# Designing a nanobody against LolB

The target was LolB, an outer-membrane lipoprotein from Betaproteobacteria. The site was mostly a face of β-strands and their adjoining loops, mixing arginines, threonines and aromatic side chains. All structures and binding effects described here were computed, not measured.

Target sequence: MAEVATKCCARARHAASALALLIAACASLPPVTGTRSYEGRFSLFVSAVDRHETATGRFELTVDGPKMTLDLSTPLGTTVARVQSGPAGARLTVPSSAGLRTEEGSDPETLSLRVLGWTLPASGLADWIEGRPSPGRPYRLDSDENGASGLEQDGWTIRFERRSADGSIGRIDMTRAQQGGAPAVSLRVVLDSQAGS

Starting nanobody: EVQLVESGGGVVQPGGSLRLSCAASGSVSDIIVSAWYRQAPGKQRELVALITANGTTDSADSVKGRFTISRVNAKDTVYLQMNSLRPEDTALYYCYMYDEEDEGTYSYWGQGTLVTVSS

A model of the two together, with the target as the first chain:
């Protein structure tokens, strides 16, 4: 009597564990809070010698002092990648068969190349999205009558496209040629417009 | 519907030059990348050169210094200048464009133009 009841409970725990793993494989990360945030859509093109890959979805960039979090997700909100960067280093969270897994490294570019197979332009993004170079590193800035139009920094070529209505940055194209075994990358972000702003 | 039309292929002697061109026959909106690929008989298709929306170019090591990708006129025409051609450059050359449109992104391929390098 008691032994049969014990085996039934054990089997129920195994079934629950298997279901939890399946649910975790499709999980999304909760939003991160910061002092500045930017959101919109992204379009990615990555090219190696014999093939290319493309992806589209939503991005969210959240900045809290020296810390930044970049979220890339499918149009349905499923996590593609979360990159977190700050003074202590970088973390990258990606899907795995057991749900989400997190990798750590010194900087987001090296970490993304190792984990994703391509370099994600995260270190400067919090400044670039505002149309300015990241401080303390070499750059070349091009400007026109409306503000920054182009920027080269950290091996990236960056172009800003401004909205005609108010001159705000509406689109950023970040591109990098193939270098030292790292594939060529084109990442476009299109910022959501603000009604009445 | 967008269609990519390549032209400029042909037969050329080693050391010669050709210029391939590719034009979109429909409305493209905001091209992210334009590229040339090639496929030789019995081989996998490979990237030859690409150009991004902001003018960044890249090319395969095997053609670097000999081939130059460029574009004109609101990014709807892409060229591949091929100099110092070699027999191993013989292939079917395909135009590719990755375009951002209101509904999403789309990849377009041409039908290909044949380049034969032979004496």
């Amino acid at each position: 009597m008691a032994e049969v009841a014990t085996k039934c409970c054990a089997r129920a725990r195994h079934a629950a564990s298997a279901l939890a793993l399946l649910i975790a494989a499709c999980a999304s990360l909760p939003p991160v809070t910061g002092t500045r945030s930017y959101e919109g859509r992204f379009s990615l093109f990555v090219s190696a010698v014999d093939r290319h890959e493309t992806a589209t979805g939503r991005f969210e960039l959240t900045v809290d002092g020296p810390k930044m979090t970049l979220d890339l997700s499918t149009p349905l909100g499923t996590t593609v990648a979360r990159v977190q960067s700050g003074p202590a280093g970088a973390r990258l969270t990606v899907p795995s068969s057991a749900g989400l897994r997190t990798e750590e490294g010194s900087d987001p570019e090296t970490l993304s190349l190792r984990v994703l197979g391509w370099t994600l332009p995260a270190s400067g993004l919090a400044d670039w999205i505002e149309g300015r170079p990241s401080p303390g590193r070499p750059y070349r800035l091009d400007s026109d009558e409306n503000g920054a139009s182009g920027l080269e920094q950290d091996g990236w070529t960056i172009r800003f496209e401004r909205r005609s209505a108010d001159g705000s940055i509406g689109r950023i194209d970040m591109t990098r040629a193939q270098q030292g075994g790292a594939p060529a990358v084109s990442l476009r972000v299109v910022l959501d417009s603000q009604a009445g702003s | 519907e967008v269609q990519l039309v390549e032209s400029g292929g042909g037969v050329v002697q080693p050391g010669g030059s050709l210029r391939l061109s590719c034009a979109a026959s429909g409305s493209v909106s905001d091209i992210i990348v334009s590229a040339w690929y090639r496929q030789a008989p019995g081989k996998q298709r490979e990237l030859v050169a690409l150009i991004t929306a902001n003018g960044t170019t890249d090319s395969a090591d095997s053609v670097k210094g000999r081939f130059t990708i460029s574009r004109v006129n609101a990014k709807d025409t892409v060229y591949l200048q091929m100099n110092s051609l070699r027999p191993e450059d013989t292939a079917l050359y395909y135009c590719y464009m990755y375009d951002e449109e209101d509904e999403g992104t789309y990849s377009y391929w041409g039908q290909g133009t044949l380049v034969t390098v032979s004496s």

Residues are numbered sequentially along each chain, not by an antibody scheme. Changes always refer to the binder.

## Mutant 1

With isoleucine 31 changed to valine and aspartate 58 to alanine, predicted affinity fell. In CDR1, Ile31 had made a backbone hydrogen bond to target Arg188, whereas valine held no lasting contact. In CDR2, alanine still touched target Ala177 but lost aspartate's hydrogen bond to the Gln178 backbone. Binder Asn54 also lost its bonds to the target backbone, and gains elsewhere apparently did not compensate. The start remained the running best.

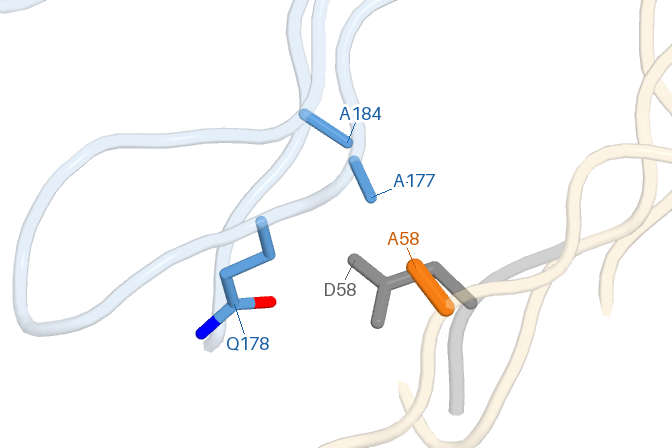
Aspartate 58 to alanine beside target Ala177, Gln178 and Ala184, with the old side chain gray, the new one orange and target residues blue. Throughout, dashed lines are the polar contacts of just the one model drawn; a bond that most other predictions lack is treated as absent in the text.

## Mutant 2

Here isoleucine 31 became glutamate and asparagine 54 became serine. Predicted binding was greatly diminished, with no reliable placement of the binder. Asn54 in CDR2 had hydrogen-bonded to target Thr175 and the backbones of Thr157 and Asp173. Serine may have been too short to span them, though Glu31 could also have been responsible.

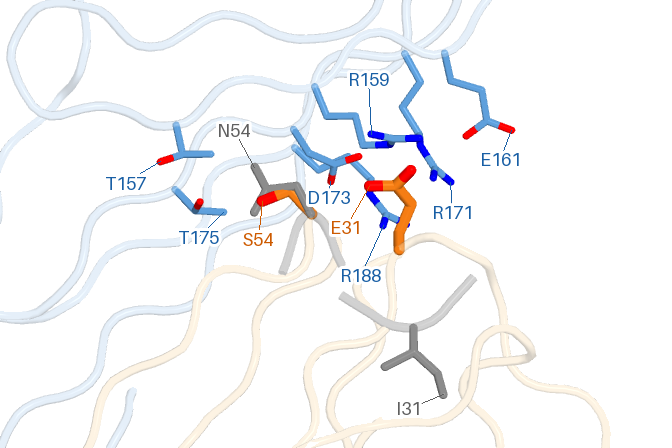
Asparagine 54 to serine and isoleucine 31 to glutamate, overlaid on the earlier pose near target Thr157, Asp173, Thr175 and Arg188.

## Mutant 3

Changing asparagine 54 to aspartate and tyrosine 98 to valine sharply weakened predicted binding, leaving the pose uncertain. Aspartate lacks the amide that can donate hydrogen bonds to backbone carbonyls. Valine removed the CDR3 ring that had rested on target Phe45 and Thr54. Either loss could have mattered.

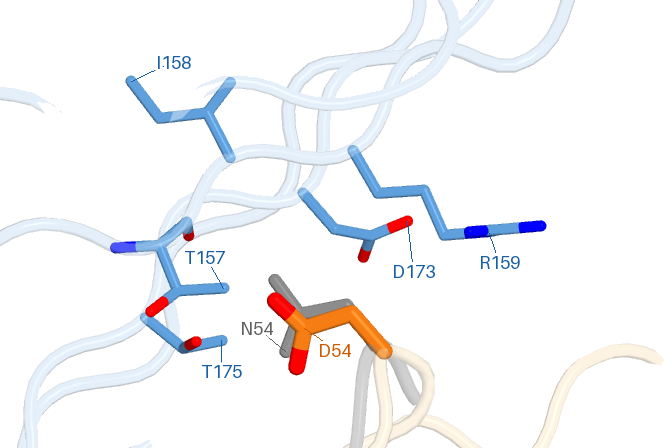
Asparagine 54 to aspartate, overlaid on the earlier pose near target Thr157, Arg159, Asp173 and Thr175.

## Mutant 4

Calculations indicated that tyrosine 98 to methionine with glutamate 100 to proline disfavored complex formation. Methionine kept the contacts with target Phe45 and Thr54. Proline, also in CDR3, lay against target Ser43 but gave up glutamate's hydrogen bond to it and salt bridges to Arg41 and Arg188. The missing charge seemed the likelier cause.

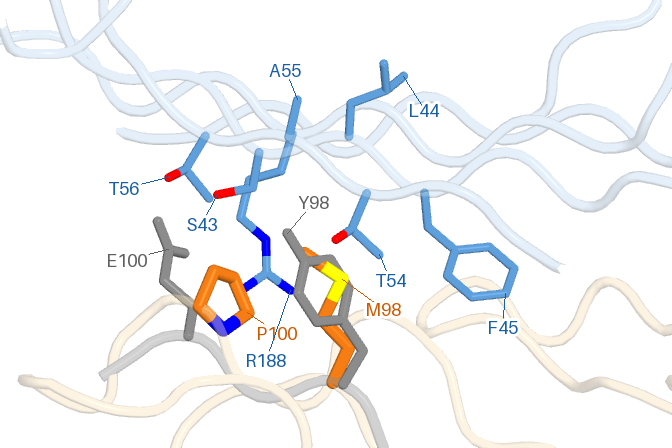
Tyrosine 98 to methionine and glutamate 100 to proline near target Ser43, Phe45, Thr54 and Arg188.

## Mutant 5

The binder with isoleucine 31 changed to valine and glutamate 100 to aspartate was predicted to outbind the running best. Aspartate lost the bond to target Ser43 but kept both salt bridges and settled against Arg188, so a shorter acid may have fitted better. Val31 only grazed Arg188, suggesting that the earlier backbone bond was dispensable. Both changes were carried forward, their contributions unresolved.

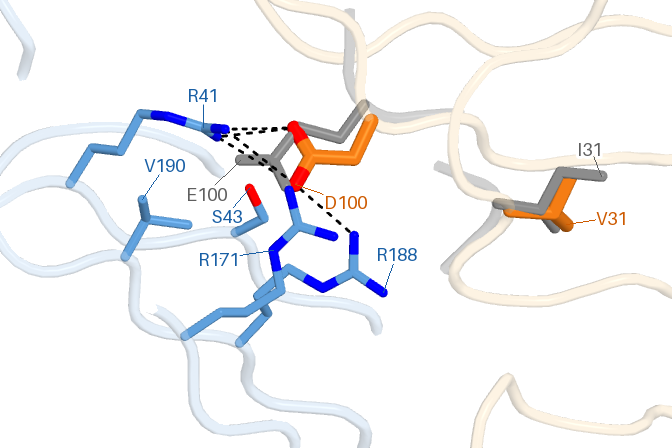
Glutamate 100 to aspartate and isoleucine 31 to valine near target Arg41, Ser43, Arg171 and Arg188.

## Mutant 6

With isoleucine 32 changed to valine and valine 33 to leucine, predicted affinity dropped steeply, and no dependable pose emerged. These CDR1 residues had leaned on target Arg188 and Phe45, respectively. Shrinking one while enlarging the other may have spoiled a close fit.

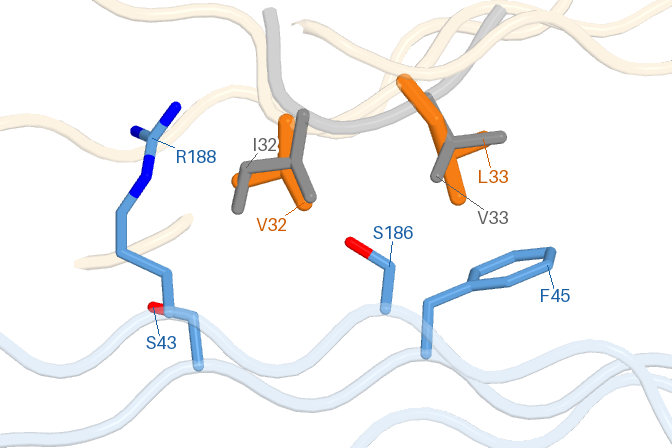
Isoleucine 32 to valine and valine 33 to leucine near target Phe45 and Arg188.

## Mutant 7

Here leucine 50 became asparagine and aspartate 58 became phenylalanine. Modelled binding was much reduced. Like the leucine, Asn50 in CDR2 only brushed target Phe45 and Ser47, but it put a polar group beside an aromatic ring. Phenylalanine stayed against target Gln178 without aspartate's hydrogen bond to its backbone. Both changes plausibly hurt.

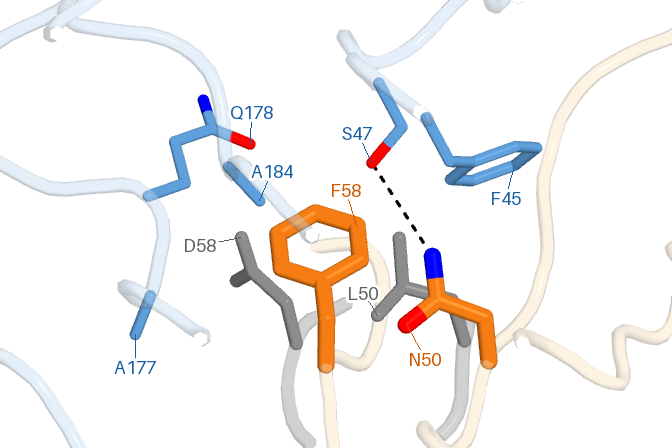
Aspartate 58 to phenylalanine and leucine 50 to asparagine near target Phe45, Ser47 and Gln178.

## Mutant 8

Isoleucine 32 to leucine left predicted binding about unchanged. Leucine kept the contact with target Arg188 and reached Ser43 and Ser186, while binder Asp100 gained a hydrogen bond to Ser43. The extra contacts brought no clear advantage, so Ile32 stayed.

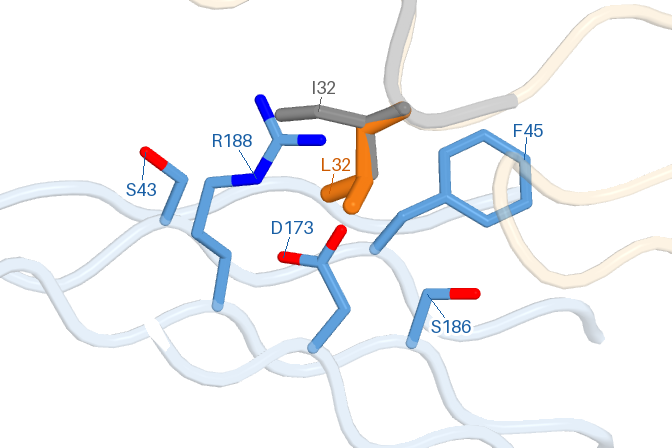
Isoleucine 32 to leucine near target Ser43, Ser186 and Arg188.

## Mutant 9

Calculations indicated that tyrosine 96 to lysine with aspartate 100 to proline strongly disfavored the complex, which could not be modelled with confidence. Tyr96 in CDR3 had sat against target Phe45 and His52, hydrogen-bonding to the histidine. Lysine offered no ring, and proline could not pair with target Arg41 and Arg188, so both anchors were probably lost.

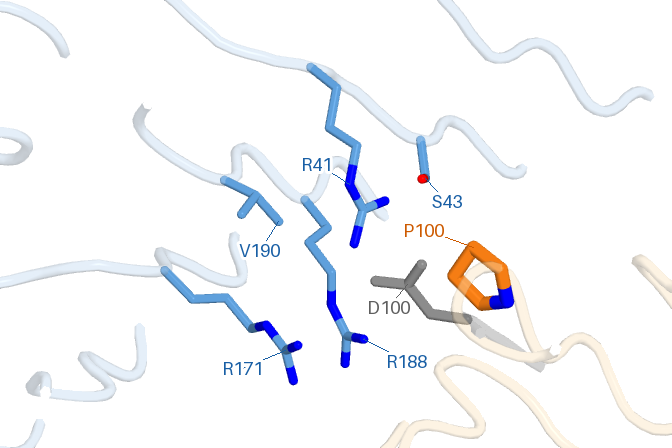
Aspartate 100 to proline, overlaid on the earlier pose near target Arg41 and Arg188.

## Mutant 10

The binder with asparagine 54 changed to leucine and aspartate 58 to arginine underperformed the running best in predicted binding. Leucine lay against target Thr157, Arg159 and Asp173 without asparagine's hydrogen bonds. Arginine traded the bond to the target Gln178 backbone for bonds to its side chain and the Ala48 backbone. Binder Thr56 also let go of target Thr175 and Ala177, suggesting that CDR2 was less well seated.

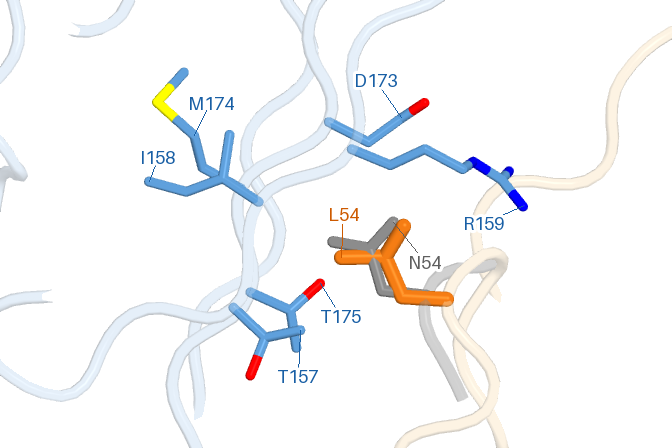
Asparagine 54 to leucine near target Thr157, Arg159, Asp173 and Thr175.

## Mutant 11

With threonine 57 changed to isoleucine, predicted affinity rose. Both side chains at this CDR2 position made only marginal contact with target Ala177, so the contacts did not explain the gain. Ile57 joined the running best.

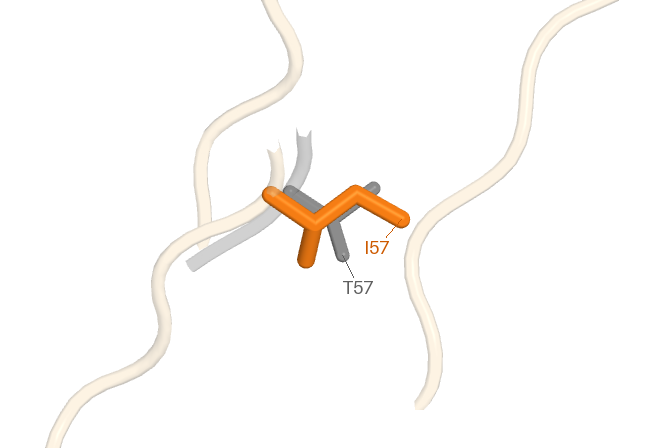
Threonine 57 to isoleucine, with the old binder overlaid on the new pose and no target residue close enough to draw.

## Mutant 12

Here alanine 53 became serine and aspartate 58 became asparagine. Predicted binding was enhanced. Ser53 in CDR2 skimmed target Asp173 as well as Arg188, which alanine had already grazed. Asparagine kept the bond to the target Gln178 backbone and added contact with Ala184, while binder Thr56 nestled against target Thr175. A neutral amide may have suited this loop, though neither change was tested alone. Both were kept.

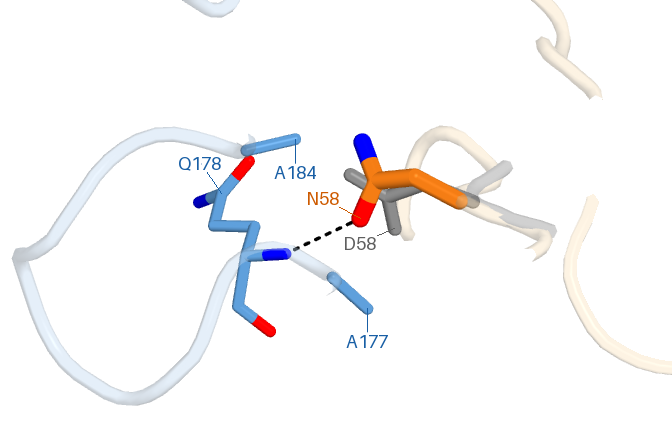
Aspartate 58 to asparagine near target Ala177, Gln178 and Ala184.

## Mutant 13

Leucine 50 to alanine weakened predicted binding. In the running best, leucine rested on target Phe45, whereas alanine made no persistent contact. Binder Asn58 gained a hydrogen bond to target Gln178, but this apparently could not replace the hydrophobic cover.

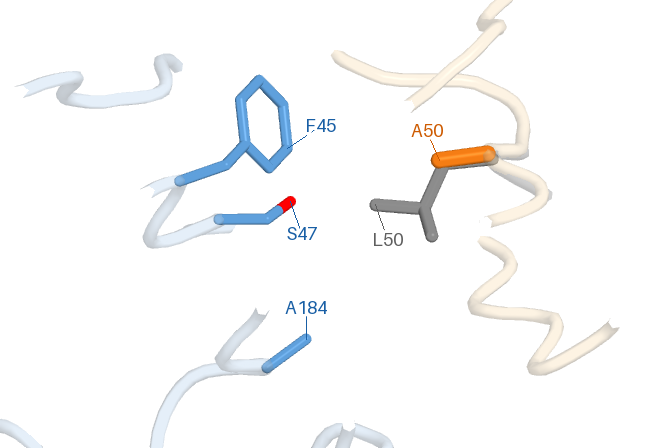
Leucine 50 to alanine near target Phe45, Ser47 and Ala184.

## Mutant 14

Calculations indicated that threonine 52 to leucine with serine 53 to glutamine heavily disfavored binding. Leucine retained threonine's contact with target Thr175, and glutamine gained a hydrogen bond to Arg188. However, binder Asn54 lost its bonds to the target Thr157 and Asp173 backbones, and binder Thr56 its bond to Thr175. The added bulk probably displaced CDR2.

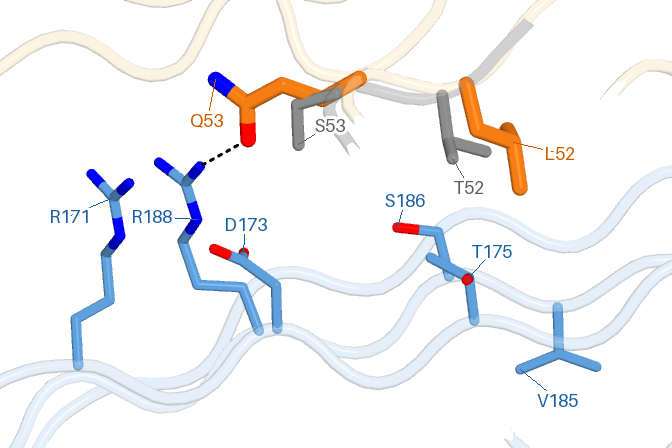
Serine 53 to glutamine and threonine 52 to leucine near target Asp173, Thr175 and Arg188.

## Mutant 15

The binder with threonine 56 changed to asparagine was predicted to bind less well than the running best. Asparagine kept the hydrogen bond to target Thr175 and added one to Thr157, but lost threonine's contacts with Arg176 and Ala177. Binder Asn58 also left target Ala184. Close fit seemed to matter more here than extra hydrogen bonding.

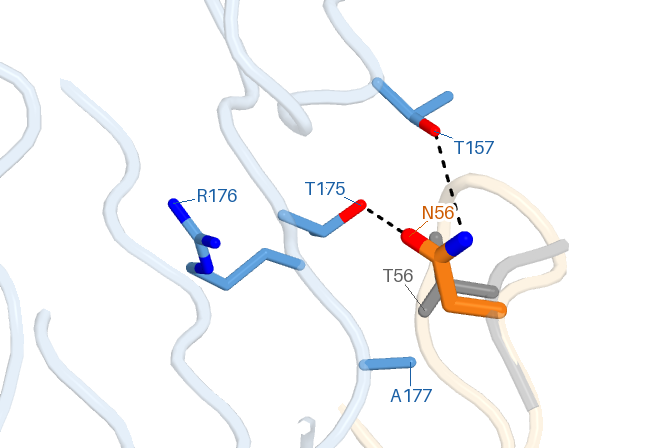
Threonine 56 to asparagine near target Thr157, Thr175, Arg176 and Ala177.

## Mutant 16

With tyrosine 96 changed to aspartate and aspartate 100 to leucine, predicted affinity fell sharply, and no trustworthy pose was found. Asp96 removed the ring facing target Phe45 and His52, and Leu100 could not form the salt bridges to Arg41 and Arg188. As in mutant 9, their effects could not be separated.

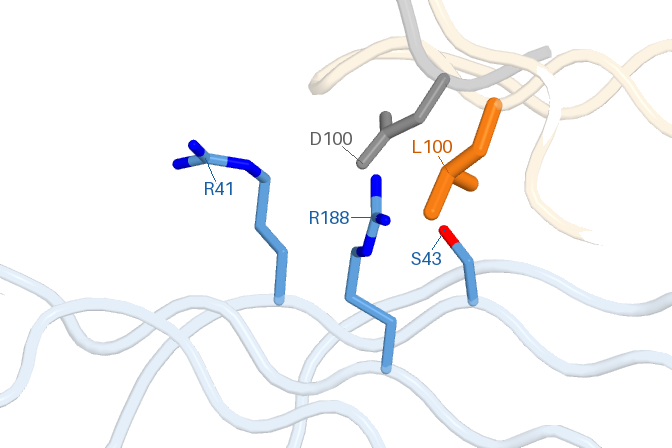
Aspartate 100 to leucine, overlaid on the earlier pose near target Arg41, Ser43 and Arg188.

## What this target wants from a binder

The overall best was mutant 12, carrying Val31, Ser53, Ile57, Asn58 and Asp100. Its predicted binding was far better than the start's, with a confidently modelled interface.

Final sequence: EVQLVESGGGVVQPGGSLRLSCAASGSVSDVIVSAWYRQAPGKQRELVALITSNGTINSADSVKGRFTISRVNAKDTVYLQMNSLRPEDTALYYCYMYDDEDEGTYSYWGQGTLVTVSS

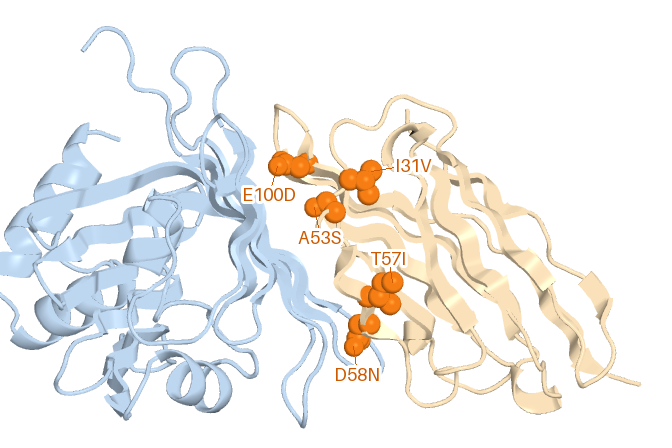
The final complex, with the target pale blue, the binder pale orange and side chains differing from the start as orange spheres.

The predictions favored acids facing the target's arginines: binder Asp100 paired with Arg41 and Arg188, and the unchanged Asp30 with Arg171 and Arg188. They also favored hydrophobic cover for target Phe45, supplied by binder Val33, Leu50, Tyr96 and Tyr98, with Tyr96 also bonding to target His52.

In CDR2, the predictions favored compact polar side chains: Asn54 bonding to the target backbone, Thr56 fitting against target Thr175 to Ala177, and Asn58 bonding to the Gln178 backbone. Isoleucine was preferred at binder position 57 for unclear reasons, and position 32 accepted isoleucine or leucine.

Shrinking binder Leu50 to alanine and swapping Thr56 for asparagine were each disfavored alone. On the weaker evidence of paired changes, the predictions also argued against removing the acid at 100, replacing Asn54 or either CDR3 contact tyrosine, and adding bulk at 52 and 53.